# Side-chain replacements in a nanobody designed against human BTAF1

The target, from human TATA-binding protein-associated factor 172 (BTAF1), had the sequence: AFLNKYKLHGILCDDMGLGKTLQSICILAGDHCHRAQEYARSKLAECMPLPSLVVCPPTLTGHWVDEVGKFCSREYLNPLHYTGPPTERIRLQHQVKRHNLIVASYDVVRNDIDFFRNIKFNYCILDEGHVIKNGKTKLSKAVKQLTANYRIILSGTPIQNNVLELWSLFDFLMPG

The starting nanobody (VHH) had the sequence: EVQLVESGGGLVKPGGSLRLSCAASGFTFSDYTAAWFRQAPGKEREFVSAIWSGGDTTYADSVKGRFTISRDNAKNSLYLQMNSLRAEDTAVYYCATGSYLYPWQEGVDAFDYWGQGTLVTVSS

Co-folded model of the target and the binder:
Amino acid sequence: AFLNKYKLHGILCDDMGLGKTLQSICILAGDHCHRAQEYARSKLAECMPLPSLVVCPPTLTGHWVDEVGKFCSREYLNPLHYTGPPTERIRLQHQVKRHNLIVASYDVVRNDIDFFRNIKFNYCILDEGHVIKNGKTKLSKAVKQLTANYRIILSGTPIQNNVLELWSLFDFLMPG
Amino acid sequence: EVQLVESGGGLVKPGGSLRLSCAASGFTFSDYTAAWFRQAPGKEREFVSAIWSGGDTTYADSVKGRFTISRDNAKNSLYLQMNSLRAEDTAVYYCATGSYLYPWQEGVDAFDYWGQGTLVTVSS
């Protein structure tokens, strides 16, 4: 809620095990619902709908899709599980209009960055975002090409290593 | 308010060229897919071409190689360069945009906003 209201970027740490996935789903659903209602009423350009993106480890993409379906009506969040071999992913690219949320793994985003960098997202959420701590990796460079109104990093581990790791995370959070 | 205004239509002989323009206002044009559709008399509106914010383009098979879509995000404008025009290209041409759309989406239901159209007539 706070990050949404002020268009802030941030790092969400859950040291108490409060369910970062659920908190993120609440943020996504709340903002998408509000924007859809304002857009229907006012036709204001800043409320015009944009999809959101969740990037996570490959073992967690299914979990994200399941959690969204468990806690959210499809009229508020309708996830696309962007996964599979390249031929299946090309087919999924043609289905994006039917969804307001894309869930993909880091490797898939890196491999298909030409597709993802051409979409303006509302939210871009990096689950287990410590994977971009090294700013020089191909993965980190690919992820930094993503554009979004809001950028969120979810991590269960405090970010306290050296300044270069911290700078890489902030470079993603504060583009330009 | 979202608005799209087409211009550049007219009468042209077969084999000729014409450039259509679409001026967009009331939204951040660069964030969204923009497309051209056309409707010949007595027929359903059909997809011609689309371009998304990253510059990727798609074309209907009937216009590939002859038409070129482009956009100028600084001027909030969409263009369609039409070369080697044929009588079957005669139609009202419409500019369209939408929030979740990619260039490979070709149905009219894929687009939220439409211009009023500009007439292109290809005749001897």
């Amino acid at each position: 809620a706070f990050l949404n209201k002020y268009k802030l970027h941030g790092i969400l740490c859950d040291d108490m095990g409060l369910g970062k996935t659920l908190q993120s789903i609440c943020i996504l659903a709340g903002d998408h619902c509000h924007r859809a209602q304002e857009y229907a009423r006012s036709k204001l350009a800043e409320c015009m709908p944009l999809p959101s993106l969740v990037v996570c480890p490959p073992t967690l993409t299914g979990h994200w899709v399941d959690e969204v379906g468990k806690f959210c009506s499809r009229e508020y969040l309708n996830p696309l599980h962007y996964t599979g071999p390249p031929t299946e992913r090309i087919r999924l690219q043609h289905q994006v209009k039917r969804h307001n949320l894309i869930v993909a793994s880091y490797d898939v985003v890196r491999n298909d960055i030409d597709f993802f960098r051409n979409i303006k997202f509302n939210y871009c959420i990096l689950d287990e975002g410590h994977v971009i701590k090294n700013g020089k990796t191909k993965l980190s460079k690919a992820v930094k090409q993503l554009t979004a109104n809001y950028r969120i990093i979810l991590s269960g581990t405090p970010i306290q290593n050296n300044v270069l790791e911290l700078w890489s995370l902030f470079d993603f959070l504060m583009p330009g | 308010e979202v608005q799209l205004v087409e211009s550049g239509g007219g009468l042209v002989k077969p084999g000729g060229s014409l450039r259509l323009s679409c001026a967009a206002s009331g939204f951040t044009f660069s964030d969204y897919t923009a497309a051209w559709f056309r409707q010949a008399p007595g027929k359903e509106r059909e997809f011609v071409s689309a371009i998304w914010s990253g510059g990727d383009t798609t074309y209907a098979d009937s216009v590939k190689g002859r038409f070129t879509i482009s956009r100028d995000n600084a001027k909030n404008s969409l263009y369609l360069q039409m070369n080697s025009l044929r009588a079957e290209d005669t139609a009202v041409y419409y500019c369209a945009t939408g929030s979740y759309l990619y260039p490979w989406q070709e149905g009219v239901d894929a687009f939220d906003y439409w211009g009023q159209g500009t007439l292109v007539t290809v005749s001897s």

The site on the target spanned helices and loops. It offered nonpolar surface at M48, P49, L50 and P51 and again at F115 and I119, along with polar residues such as Q93, H94 and N118 and the basic side chains of K97, R117 and K120. Residues are numbered sequentially along each chain, not by an antibody scheme, and every replacement was made in the nanobody.

All structures and binding outcomes described here were predicted by computer, and none was measured. Each round was built on, and compared with, the best design up to that point, called the template.

## 1. D31->W, Y100->M and Y102->R

The first round combined D31->W in CDR1 with Y100->M and Y102->R in CDR3, and it fared as poorly in silico as the starting design. It removed an acid and traded two aromatic rings for flexible chains, one of them positively charged. Neither nanobody could be placed reliably on the target, so there were no contacts to compare, and the starting design remained the template.

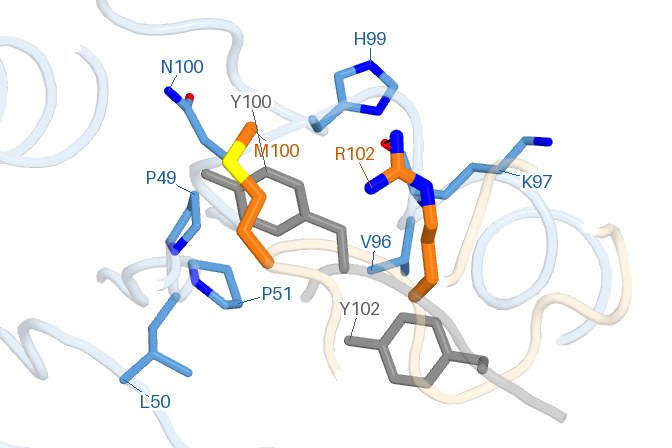
Nanobody replacements Y100->M and Y102->R, with old side chains in gray, new ones in orange and target residues, including P49, P51 and K97, in blue. Throughout, dashed lines are the polar contacts of just the one model drawn; some don't hold up in repeat predictions, and the text doesn't count them.

## 2. T33->A, L101->F and D109->E

T33->A in CDR1, with L101->F and D109->E in CDR3, left predicted binding equally poor. Trimming one side chain, adding a ring and lengthening an acid produced no dependable binding mode. The variant nevertheless became the template, and all three replacements were carried forward.

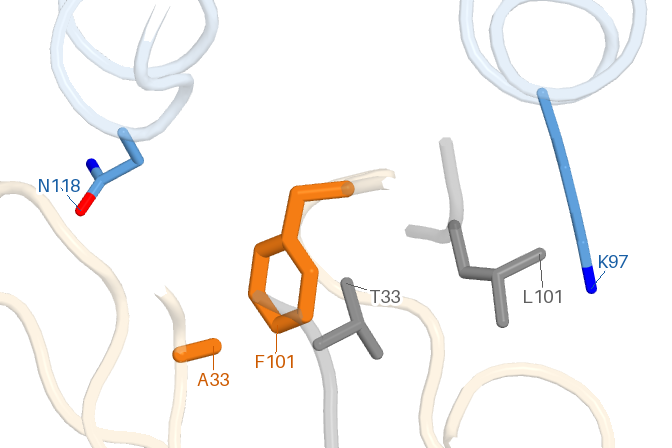
Nanobody replacements L101->F and T33->A, shown with target K97 and N118.

## 3. S53->R and F101->L

Pairing S53->R in CDR2 with the reversion F101->L made no difference in silico. With a long cationic side chain at position 53, the nanobody's position on the target was still uncertain, and the template was retained.

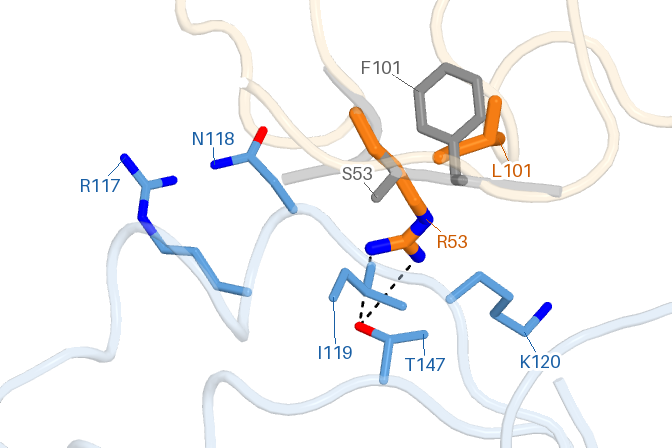
S53->R and F101->L in the nanobody, with target R117, N118, I119, K120 and T147.

## 4. A33->T, F101->L and Y102->F

The reversions A33->T and F101->L, made together with Y102->F, gave a prediction as poor as the template's. Removing the tyrosine hydroxyl in this setting yielded no interpretable interface, and none of the replacements was kept.

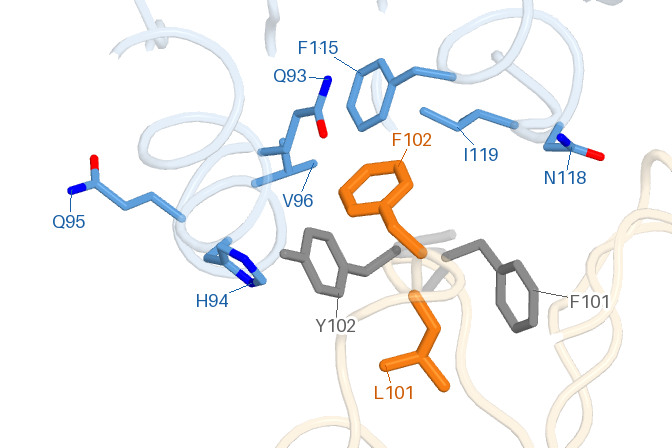
Y102->F and F101->L in the nanobody, with target residues including Q93, V96, F115 and I119.

## 5. S53->H and Y100->V

The variant carrying S53->H and Y100->V outperformed the template in silico by a wide margin and took its place. A credible complex appeared for the first time. Nanobody H53 lay against target N118, I119 and K120 and hydrogen-bonded to T147, whereas nanobody V100 only grazed target P49.

A flat ring at position 53 plausibly covered this stretch of the target better than the small serine or flexible arginine had. Because the two replacements arrived together, however, neither could be given sole credit.

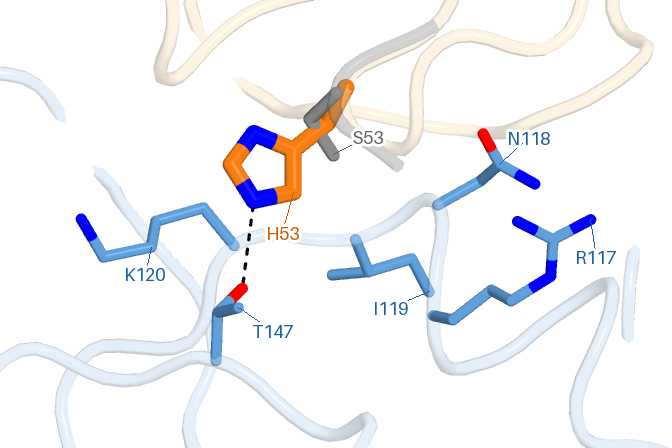
Nanobody S53->H, shown with target R117, N118, I119, K120 and T147.

## 6. A33->Y, V100->Y and F101->V

With A33->Y, V100->Y and F101->V, the nanobody probably underperformed in silico, and the template stood. Nanobody Y100 reached target P49, L50, P51 and N100, far more than valine had, but V101 lost the phenylalanine's contact with target I119. Position 33 had no lasting contact in either form.

Elsewhere in CDR3, W104 gained a hydrogen bond to target Q93, while P103 left target N118 and Q105 lost its bond to target H94. These losses may have outweighed the tyrosine's added packing.

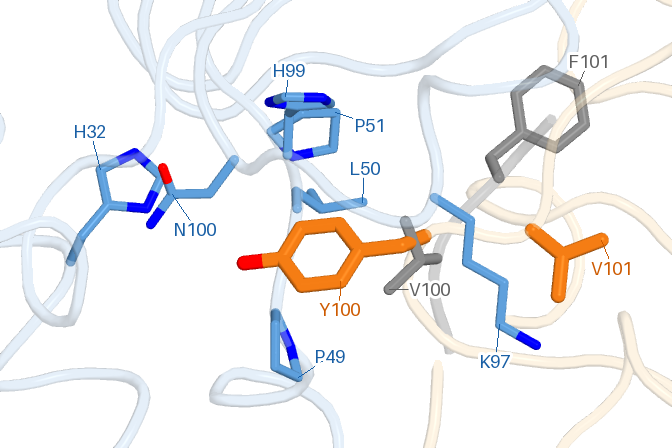
Nanobody V100->Y and F101->V, with target residues including P49, L50, P51 and N100.

## 7. H53->Y and F101->I

H53->Y and F101->I were together predicted to destabilize the complex and were set aside. Nanobody Y53 covered the same target residues as histidine but lacked its hydrogen bond to T147, and I101 did not maintain the contact with target I119. Nanobody Y32 gained a bond to the backbone of target A45, but V2 and F27 withdrew from target M48, and D31 from target K120. The cost may therefore have been spread across the interface.

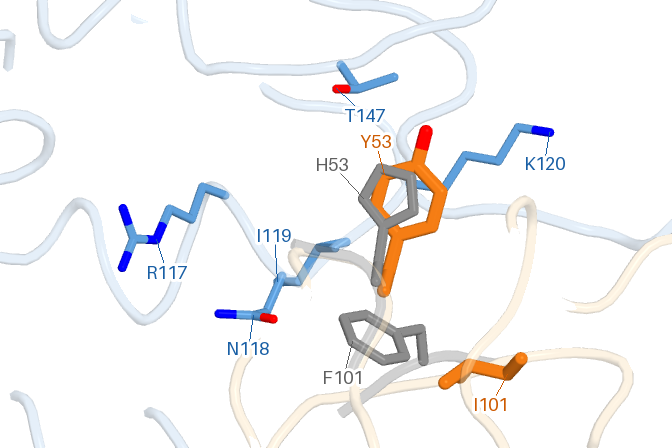
H53->Y and F101->I in the nanobody, with target R117 to K120 and T147.

## 8. S99->E, V100->Y and F101->L

Three adjacent replacements, S99->E, V100->Y and F101->L, probably destabilized the modelled complex and were not adopted. Nanobody S99 had rested against target P49, but E99 only brushed target R98. The new tyrosine made glancing contact with target R98 and N100, and L101 lost touch with target I119. The bond from nanobody Q105 to target H94 also disappeared. A longer, charged side chain may have fitted badly beside the nonpolar proline and displaced the loop, although it was not tested alone.

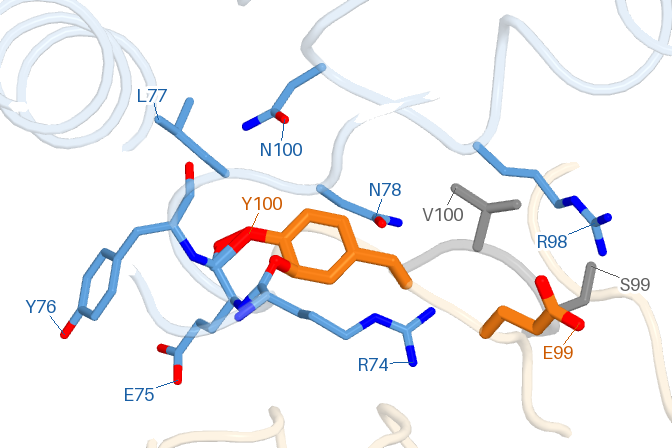
V100->Y and S99->E, with the old nanobody overlaid on the new pose and target residues including Y76, R98 and N100.

## 9. Y102->Q

The single replacement Y102->Q was essentially neutral in silico, leaving the template unchanged. Tyrosine had hydrogen-bonded to the backbone of target V96 and K97. Glutamine still lay against both but bonded to the backbone of target H94 instead, and nanobody S99 gained a bond to target K97. The aromatic ring thus seemed dispensable, perhaps because another polar group could also reach the target's main chain.

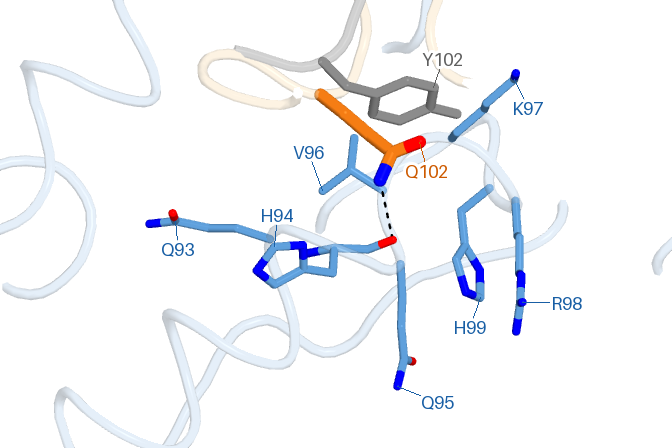
Nanobody Y102->Q, with the target segment from Q93 to H99.

## 10. Y102->S and A110->T

Y102->S combined with A110->T was predicted to stabilize the complex, and this variant became the template. Nanobody S102 gave up the tyrosine's interactions with target V96 and K97 for a hydrogen bond to the backbone of Q93. Nanobody T110, like alanine before it, only skimmed target K97.

A short polar side chain may have let CDR3 settle more comfortably against the helix. The contacts alone did not explain the gain or show which replacement supplied it.

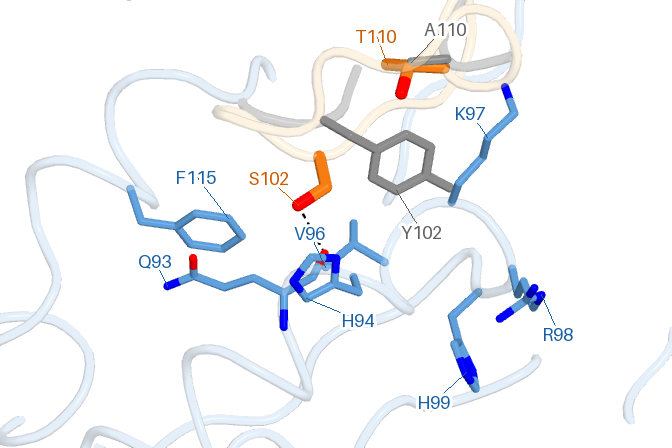
Y102->S and A110->T in the nanobody, with target residues including Q93, V96 and K97.

## 11. G54->Y, V100->Y and P103->S

Introducing G54->Y, V100->Y and P103->S made the design underperform severely in silico, so the template was kept. Nanobody Y54 preserved the backbone bond to target N118 and added packing on R117 and N118. The tyrosine at position 100 met target P51, V96, K97 and I119 but left P49.

Nanobody P103 had nestled against target F115, N118 and I119, whereas serine bonded to target Q93. Its neighbors W104 and Q105 lost target F115 and H94, respectively, although nanobody F101 gained contact with F115 and I119. Losing the rigid, nonpolar proline was a plausible cause, but replacing the flexible glycine could also have contributed.

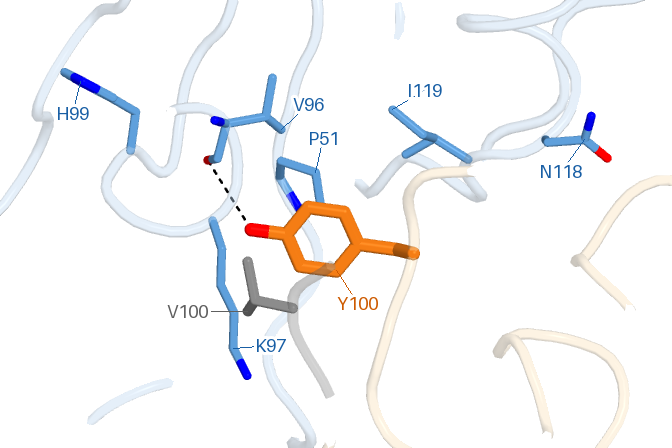
V100->Y, with the old nanobody superposed on the new pose and target residues including P51, V96, K97 and I119.

## 12. H53->Y, V100->Y, F101->I and E109->D

The combination of H53->Y, V100->Y, F101->I and E109->D outperformed the template in silico and was carried forward whole. Where nanobody V100 had contacted target P49 and K97, Y100 also reached L50, P51 and N100. Nanobody Y53 retained a main-chain bond with target N118 and exchanged the hydrogen bond to T147 for packing. Nanobody I101 and D109 made only marginal contact, while the backbone of S99 gained a bond to target K97.

H53->Y and F101->I had been unfavorable in round 7, so their effect appeared to depend on context. By now nanobody F101 no longer packed against target I119, which may have made it cheaper to replace.

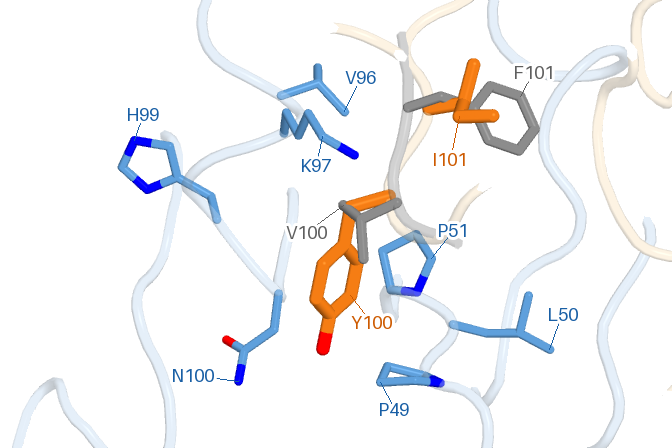
Nanobody V100->Y and F101->I, with target residues including P49, L50, P51, K97 and N100.

## 13. Y100->L

On its own, Y100->L was predicted to destabilize the complex greatly, and the template kept its tyrosine. Leucine touched the same target residues, P49, L50, P51, K97 and N100, so the identity of its partners did not explain the drop. Nanobody F27 and Y32 lost interactions with target M48, despite new hydrogen bonds elsewhere to target A45, R117 and T147.

The broad ring probably fitted this surface better than a branched chain. That inference applied to this template, since valine had served in earlier ones.

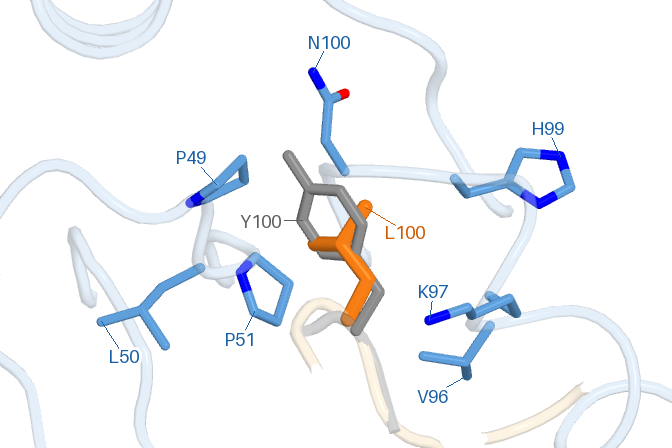
Nanobody Y100->L, with target residues including P49, L50, P51, K97 and N100.

## 14. T28->R and T110->S

T28->R in CDR1 and T110->S in CDR3 left the predicted stability about where it was, and neither was retained. Nanobody position 28 scarcely reached target A45 with either side chain. Position 110 bonded to target K97 through its backbone in both designs, which may explain why the threonine's methyl group was not missed.

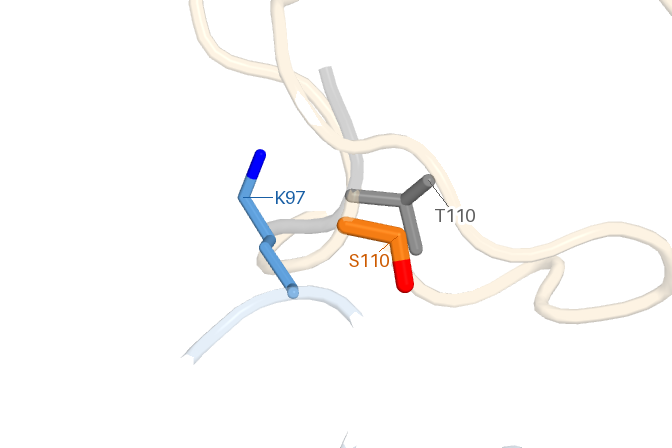
Nanobody T110->S, shown with target K97.

## The resulting design and the target's preferences

The best design was the template from round 12, which far outperformed the starting nanobody in silico and had a confidently predicted interface. Its net replacements were T33->A, S53->Y, L101->I, Y102->S and A110->T.

Its sequence was: EVQLVESGGGLVKPGGSLRLSCAASGFTFSDYAAAWFRQAPGKEREFVSAIWYGGDTTYADSVKGRFTISRDNAKNSLYLQMNSLRAEDTAVYYCATGSYISPWQEGVDTFDYWGQGTLVTVSS

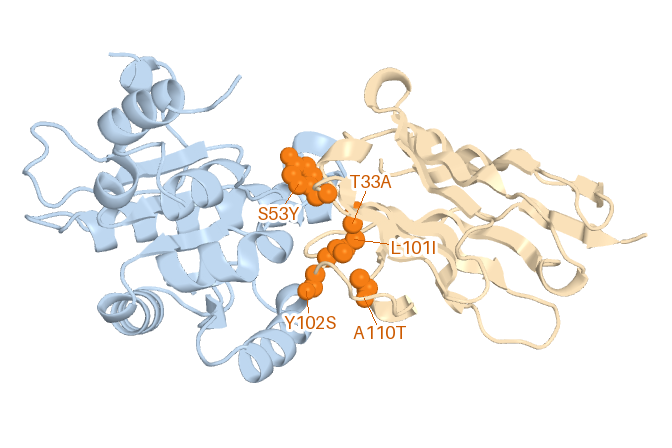
The whole final complex, with the target in pale blue, the nanobody in pale orange and side chains that differ from the start as orange spheres.

The predictions favored a binder that covered both nonpolar patches of the target. On one, nanobody Y100 lay across target P49, L50 and P51, while F27, Y32 and Y113 gathered around target M48. On the other, nanobody P103 and W104 covered target F115, and a ring at position 53, histidine or tyrosine depending on context, lay along target N118 to K120. Polar contacts completed the interface. A small serine at nanobody position 102 bonded to the backbone of target Q93, and Q105 to target H94. The nanobody's acidic D31, D56 and D112 formed salt bridges with target K120, R117 and K97, respectively, although their individual contributions were not tested.

The clearest change to avoid was leucine for nanobody Y100 in the final background. Combinations that put glutamate at position 99, or that replaced both G54 and P103, were also disfavored, the former less certainly. Overall, the predictions favored rings at nanobody positions 53 and 100, a short polar side chain at 102 and proline at 103, with these choices working as a set.